User: The target is a replication protein from Bacteroidales, possibly a single domain of it: MNTRLSKKETMVYGNIEVMADVIGGNKYFTFAELYDFDLDNTKDELKEILNSLTEKGYLKSFNDFDKTYRVLK

The starting nanobody, numbered sequentially along its chain, is: QVQLVESGGGSVQAGGSLRLSCAASGRTLSEYIVAWFRQAPGKERENVAVIGRRGVVTYYAESVKGRFTISRDNAKNTVYLQMNSLKPEDTAVYYCAAVRGNPRSLTSEGEYDYWGQGTQVTVSS

Computed backbone of the complex, before any changes:
């Protein structure tokens, strides 16, 4: 399994870490919360990046109504 | 470049309310993370609240949680701080600040690139 992060994935993962400091310090976030801090991606691009991070084992997707993710690494 | 101007400060008795505004010009504020900071005499400037670009995420310092509400109206290019149940300890100059890009901390003043001149809030007993 290829777990190397692209440049875009590295940036998005960094934004997830910064956001976690204000959401209550837990490992969970929703798509809408992350999109609040992402300037560089359309919604579709961000979804693809989150899918890739999930496939690479950096995130777990709950596939729930709120589109919740959990940070694994 | 964005220019920020705070307004709505003033004097009020303890228990009262004020609403601060942070109006932006030059660029739309909708691309910016915005925060309110305050500085009381003889103290370090401290974060009060943060709001994400679309208003989905908000954060409040523990000292103001439940009393202050940050909001934004991107059509008016303005961010607000509604301050209820004011205490003498809330007396300070209040600043709005904005950043575009990827800050390393949302509550550290060093991560914000654009600042207003500040508006004085005075709460008397």
């Amino acid at each position: 399994m290829n777990t190397r992060l692209s440049k875009k994935e590295t940036m998005v993962y960094g934004n997830i870490e910064v956001m976690a400091d204000v959401i209550g310090g837990n490992k969970y976030f929703t798509f809408a919360e992350l999109y609040d801090f992402d300037l560089d991606n359309t919604k579709d691009e961000l979804k693809e990046i989150l899918n890739s991070l999930t496939e690479k084992g950096y995130l777990k997707s709950f596939n729930d109504f709120d589109k919740t993710y959990r940070v694994l690494k | 470049q964005v220019q920020l101007v705070e307004s709505g400060g003033g004097s009020v008795q303890a228990g009262g309310s004020l609403r601060l505004s942070c109006a932006a010009s030059g660029r739309t504020l909708s691309e910016y993370i915005v925060a309110w900071f305050r500085q009381a005499p003889g103290k370090e400037r401290e974060n009060v609240a943060v709001i994400g670009r679309r208003g989905v995420v908000t954060y409040y310092a523990e000292s103001v949680k439940g009393r202050f509400t940050i909001s934004r109206d991107n059509a008016k290019n303005t961010v607000y701080l509604q301050m209820n149940s004011l205490k003498p300890e809330d007396t300070a100059v209040y600043y709005c600040a904005a950043v575009r890009g990827n800050p390393r901390s949302l509550t550290s003043e060093g991560e914000y690139d654009y600042w207003g001149q500040g508006t004085q809030v005075t709460v008397s007993s």

Model: All structures and mutation effects here come from computation, not from experiment.

User: What does tyrosine in place of the nanobody's Leu106 do?

Model: It is expected to make a much stronger binder, and this variant becomes the incumbent. In CDR3, leucine lies against the target's Val18, Val22 and Phe37. Tyrosine keeps those contacts and reaches Met19, so its ring probably fills this hydrophobic patch better.

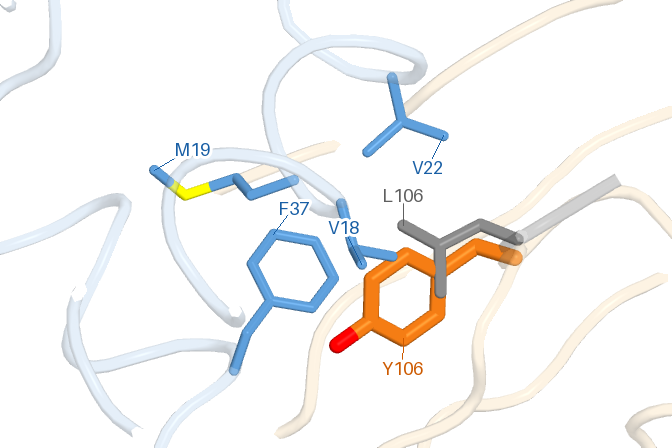
Tyrosine in place of Leu106 beside Val18, Met19, Val22 and Phe37, with the old side chain gray, the new orange and target residues blue. Dashes in these pictures mark polar contacts in a single prediction; the text goes by what most predictions agree on, which may be fewer bonds.

User: And histidine in place of Val57, in CDR2?

Model: That is predicted to be severely damaging. Valine touches the target's Ile23, Glu33 and Phe37, and its backbone hydrogen-bonds to Asp36. The variant cannot be placed reliably, so a poor fit for the larger ring is only a guess.

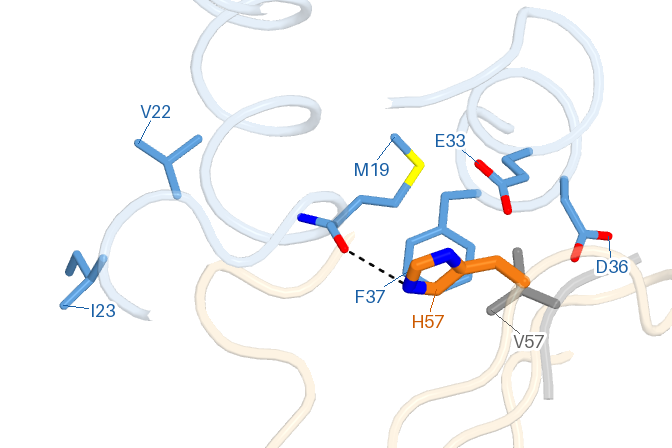
Histidine in place of Val57, with target Ile23, Glu33, Asp36 and Phe37.

User: What about aspartate in place of Gly55?

Model: It underperforms badly in silico. This CDR2 glycine's backbone hydrogen-bonds to the target's Asp36. The variant's binding geometry is uncertain, but a new carboxylate could repel Asp36, and the loop may need glycine's flexibility.

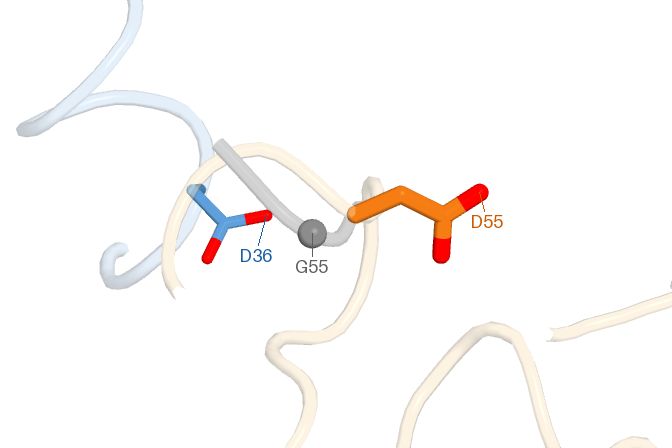
Aspartate in place of Gly55, near target Asp36.

User: How does glutamine in place of Gly52 fare?

Model: It is expected to reduce affinity sharply. Glycine only grazes the target's Asp36 and Phe37, while glutamine presses against both. Although the binder's Asn102 gains a hydrogen bond, its Ile33 leaves Phe37, its Tyr59 leaves Val22, and its Arg53 loses a backbone bond to Asp36. The added bulk seems to displace neighbours.

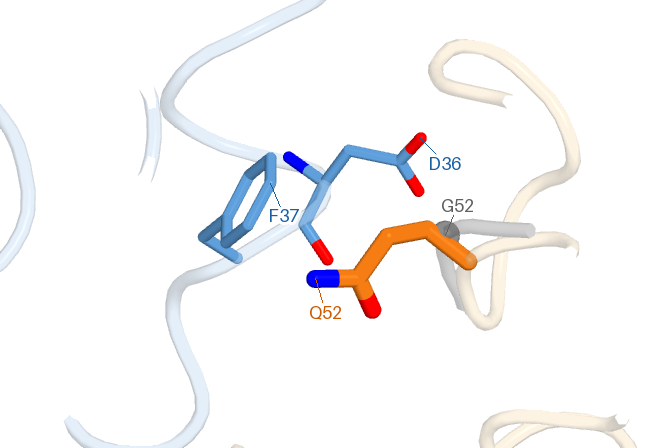
Glutamine in place of Gly52, with target Asp36 and Phe37.

User: What happens with valine in place of Ile33, in CDR1?

Model: This is expected to help, and it is carried forward. Both side chains touch the target's Phe37, and the binder's Asn102 loses a hydrogen bond to Asp40, so the contacts leave the gain unexplained.

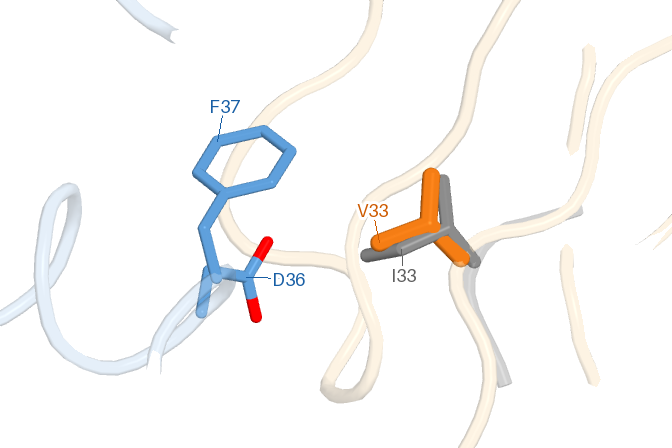
Valine in place of Ile33, near target Asp36 and Phe37.

User: And tryptophan in place of Asn102?

Model: A much weaker binder is expected. This CDR3 asparagine hydrogen-bonds to the target's Asn15. Tryptophan instead rests against Met11 and Asn15, while the binder's Arg53 loses side-chain packing against Asp36. The site may suit a small polar group better than a bulky ring.

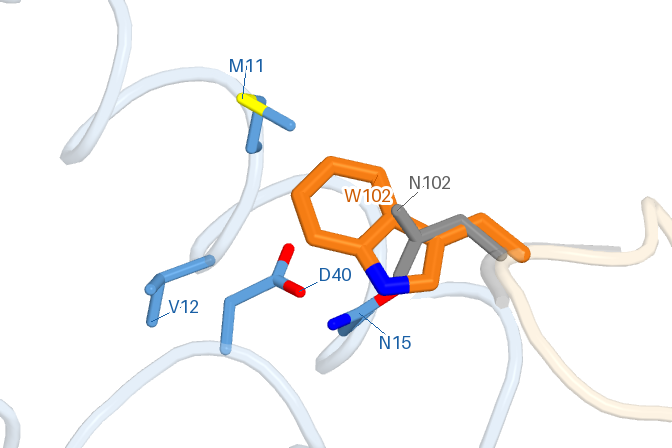
Tryptophan in place of Asn102, with target Met11, Val12, Asn15 and Asp40.

User: What if isoleucine in place of Val33, tyrosine in place of Arg53 and lysine in place of Arg104 come together?

Model: The combination outperforms the incumbent in silico and replaces it. Tyr53 gives up arginine's hydrogen bond to the target's Asp38 backbone, but adds a backbone bond to Asp36 and spreads across Asp36, Phe37, Asp38 and Leu39. The binder's Arg54 now bonds to that Asp38 backbone, while its Val56 loses Glu33 and its Val57 loses Val22. Position 33 still meets Phe37, and 104 still only brushes Val18. No single mutation can be credited.

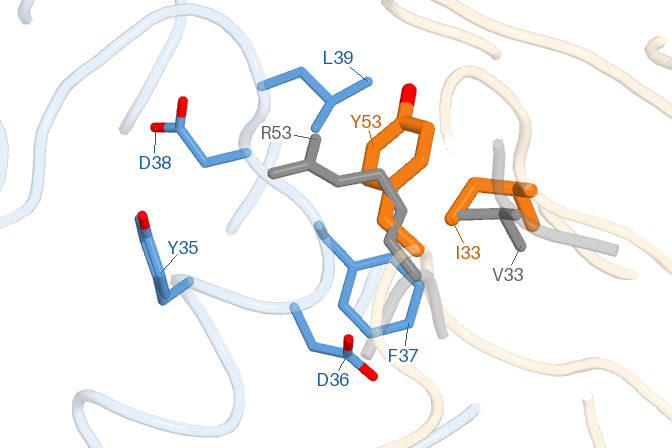
Tyrosine in place of Arg53 and isoleucine in place of Val33, with target Tyr35 through Leu39.

User: What does methionine in place of Arg54 do?

Model: It is expected to hurt greatly. This CDR2 arginine lies against the target's Tyr35 and hydrogen-bonds to its side chain and to the backbones of Tyr35 and Asp38. Methionine has no equivalent donors, and only the binder's backbone bond to Asp36 survives at this position.

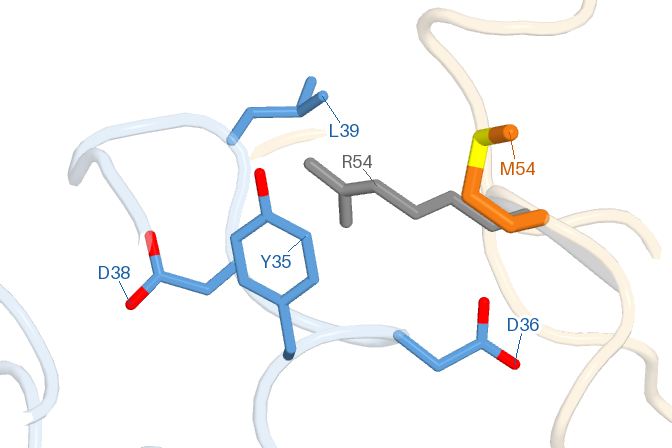
Methionine in place of Arg54, with target Tyr35, Asp36, Asp38 and Leu39.

User: And threonine in place of Arg54?

Model: That too is predicted to be highly damaging. Threonine keeps the backbone bond and adds a side-chain bond to the target's Asp36, but loses Tyr35 and Asp38. Both replacements suggest that the site needs arginine's reach and hydrogen-bond donors together.

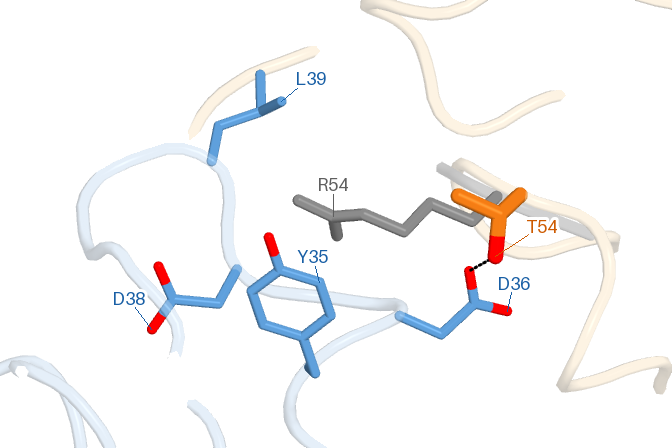
Threonine in place of Arg54, with target Tyr35, Asp36, Asp38 and Leu39.

User: How about methionine in place of Tyr106?

Model: Affinity is expected to fall steeply. Like leucine, methionine touches the target's Val18, Val22 and Phe37 but misses Met19. The binder's Tyr53 also loses a bond to Asp36, and its Val56 leaves Ala32. Hydrophobicity alone appears insufficient without the ring's breadth.

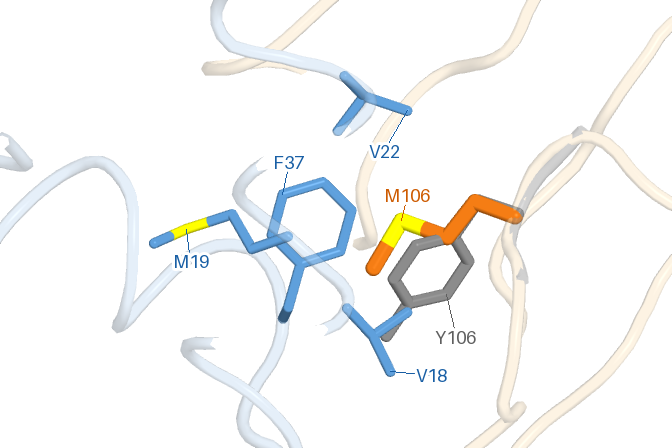
Methionine in place of Tyr106, with target Val18, Met19, Val22 and Phe37.

User: What about isoleucine in place of Val57?

Model: It underperforms in silico. Isoleucine retains the target's Glu33 and Phe37 and leans against Asp36, but loses Ile23. The binder's Tyr53 and Val56 lose contacts too. Taken with histidine, this suggests little room beyond valine's size.

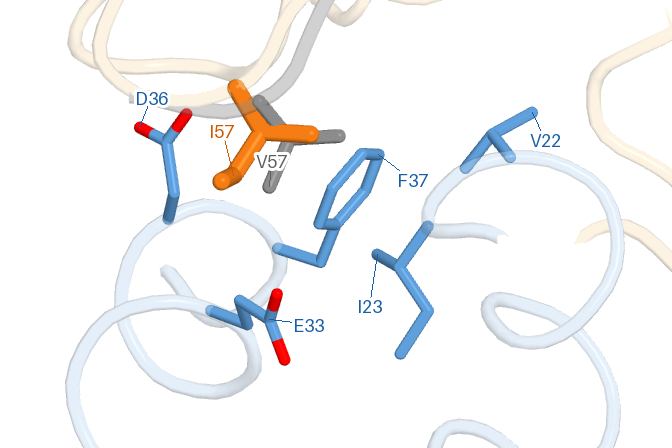
Isoleucine in place of Val57, with target Val22, Ile23, Glu33, Asp36 and Phe37.

User: And threonine in place of Ser105, in CDR3?

Model: This is expected to be a weaker binder. Serine hardly reaches the target's Val18, whereas threonine hydrogen-bonds to Asp21. However, the binder's Tyr53 loses contact with Asp38, which may outweigh the new bond.

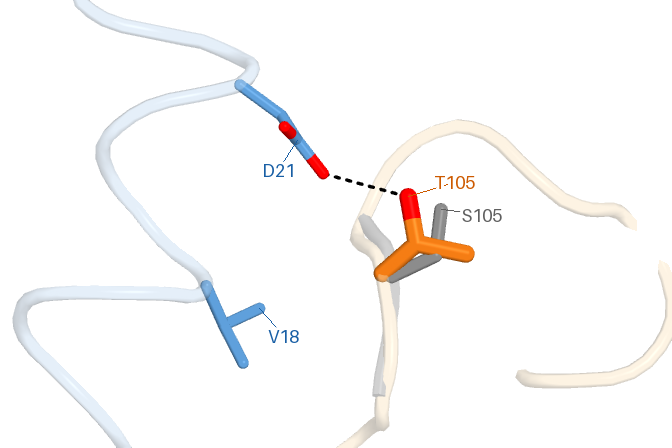
Threonine in place of Ser105, with target Val18 and Asp21.

User: What does tryptophan in place of Tyr53 change?

Model: It is predicted to be tolerated, with about the same outcome, so tyrosine stays. Tryptophan lies against the target's Tyr35, Asp36 and Leu39, leaves Phe37, and hydrogen-bonds to the Tyr35 and Asp38 backbones. The binder's Ile33 and Arg100 gain contacts with Leu39, but its Arg54 loses its bonds to Tyr35 and Asp38 and nears the target's like-charged Lys43. Gains and losses seem to cancel.

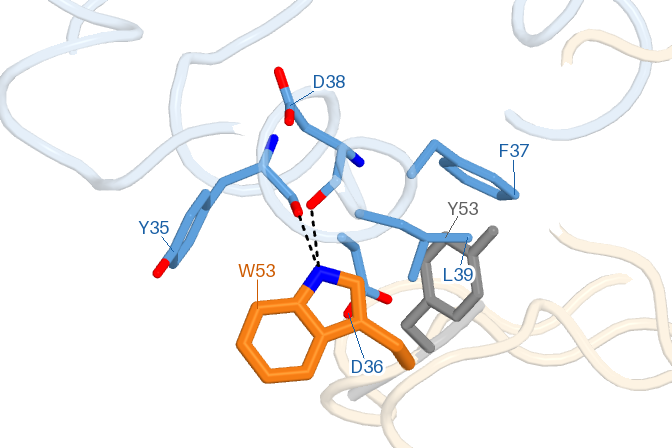
Tryptophan in place of Tyr53, with target Tyr35 through Leu39.

User: How does aspartate in place of Ser105 fare?

Model: It is expected to hurt substantially. Aspartate makes no lasting target contact. Despite gains by the binder's Asn102, its Tyr106 loses Met19 and its Tyr53 loses Asp38. Both replacements of serine may unsettle the interface, and this one could also repel the target's Asp21.

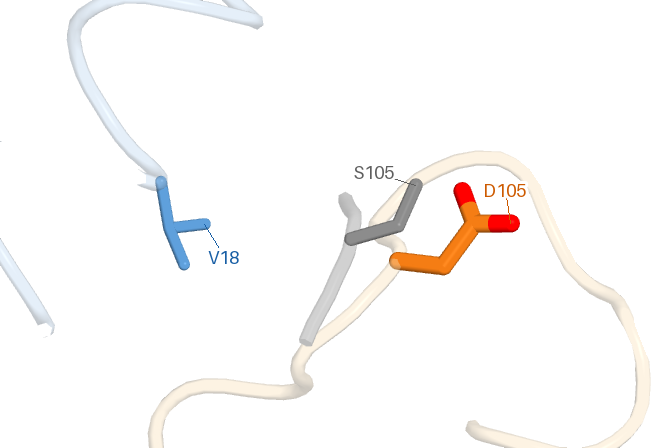
Aspartate in place of Ser105, near target Val18.

User: And leucine in place of Ile33?

Model: That is predicted to be damaging. Leucine still touches the target's Phe37, but the binder's Tyr53 loses Asp38. Since valine did well earlier, beta-branching may help here.

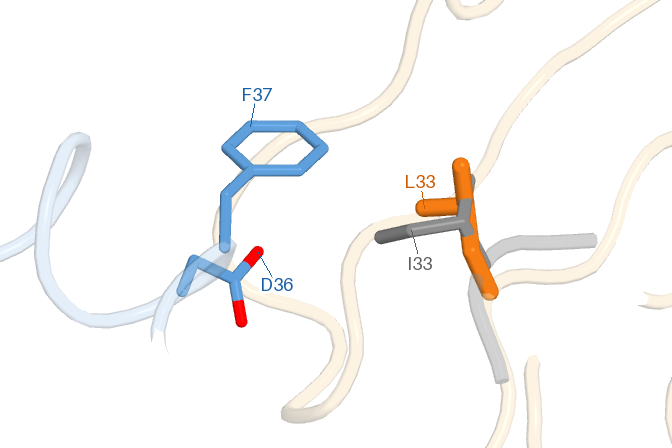
Leucine in place of Ile33, near target Asp36 and Phe37.

User: What about tyrosine in place of Gly55?

Model: It is expected to reduce affinity. The backbone bond to the target's Asp36 persists and the ring adds no contact, so the contacts give no explanation. As with aspartate, the loop may simply prefer glycine.

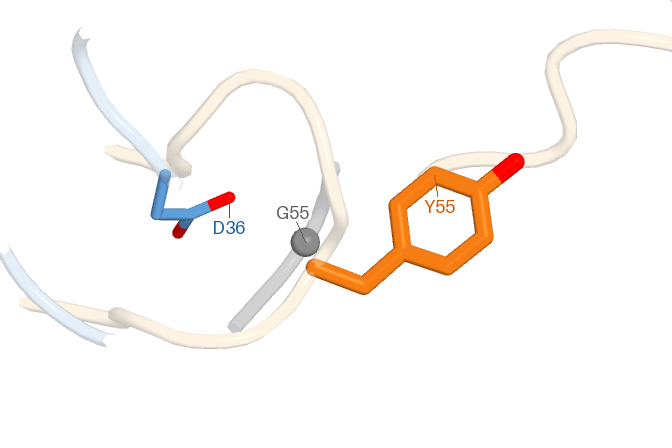
Tyrosine in place of Gly55, near target Asp36.

User: And asparagine in place of Val56?

Model: It underperforms in silico. In CDR2, asparagine preserves valine's contacts with the target's Asp36 but leaves Ala32, probably a better partner for a nonpolar group. The binder's Val57 also trades Ile23 for Asp36, and its Tyr53 loses a bond to Asp36.

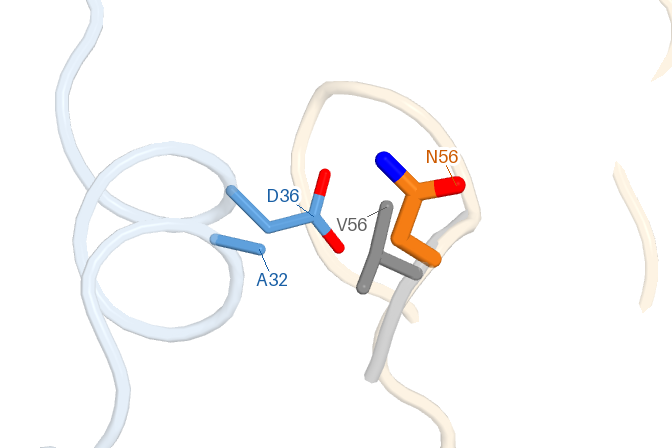
Asparagine in place of Val56, with target Ala32 and Asp36.

User: Which design is best overall?

Model: The one with Tyr53, Lys104 and Tyr106, and Ile33 restored, has a confidently modelled interface and is expected to be a much stronger binder than the start: QVQLVESGGGSVQAGGSLRLSCAASGRTLSEYIVAWFRQAPGKERENVAVIGYRGVVTYYAESVKGRFTISRDNAKNTVYLQMNSLKPEDTAVYYCAAVRGNPKSYTSEGEYDYWGQGTQVTVSS

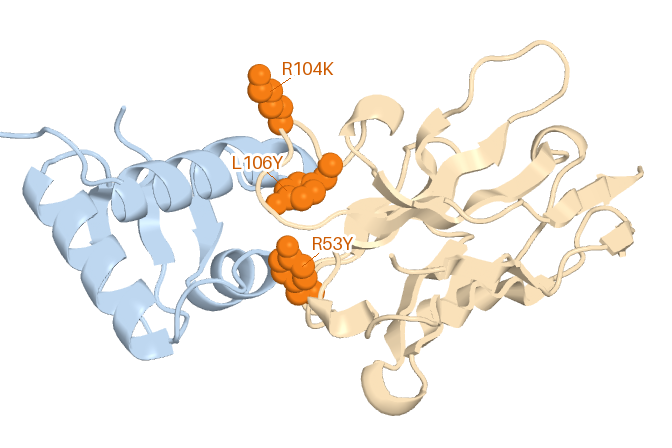
The final complex, with the target pale blue, the binder pale orange and side chains differing from the start as orange spheres.

User: What does this target want from a binder?

Model: The predictions favor a CDR2 backbone, from 53 to 57, that hydrogen-bonds around the target's Asp36. They favor an aromatic residue at 53, arginine at 54 to reach the target's Tyr35 and Asp38, glycine at 52 and 55, and compact valines at 56 and 57. The target's hydrophobic patch of Val18, Met19, Val22 and Phe37 suits tyrosine at binder position 106, supported by Tyr59 against Val22 and a beta-branched residue at 33 against Phe37.

They disfavor bulk at binder positions 52, 57 and 102, aspartate at 55 or 105, threonine at 105, and a polar amide at 56. A new contact is best avoided when it costs the existing ones around it.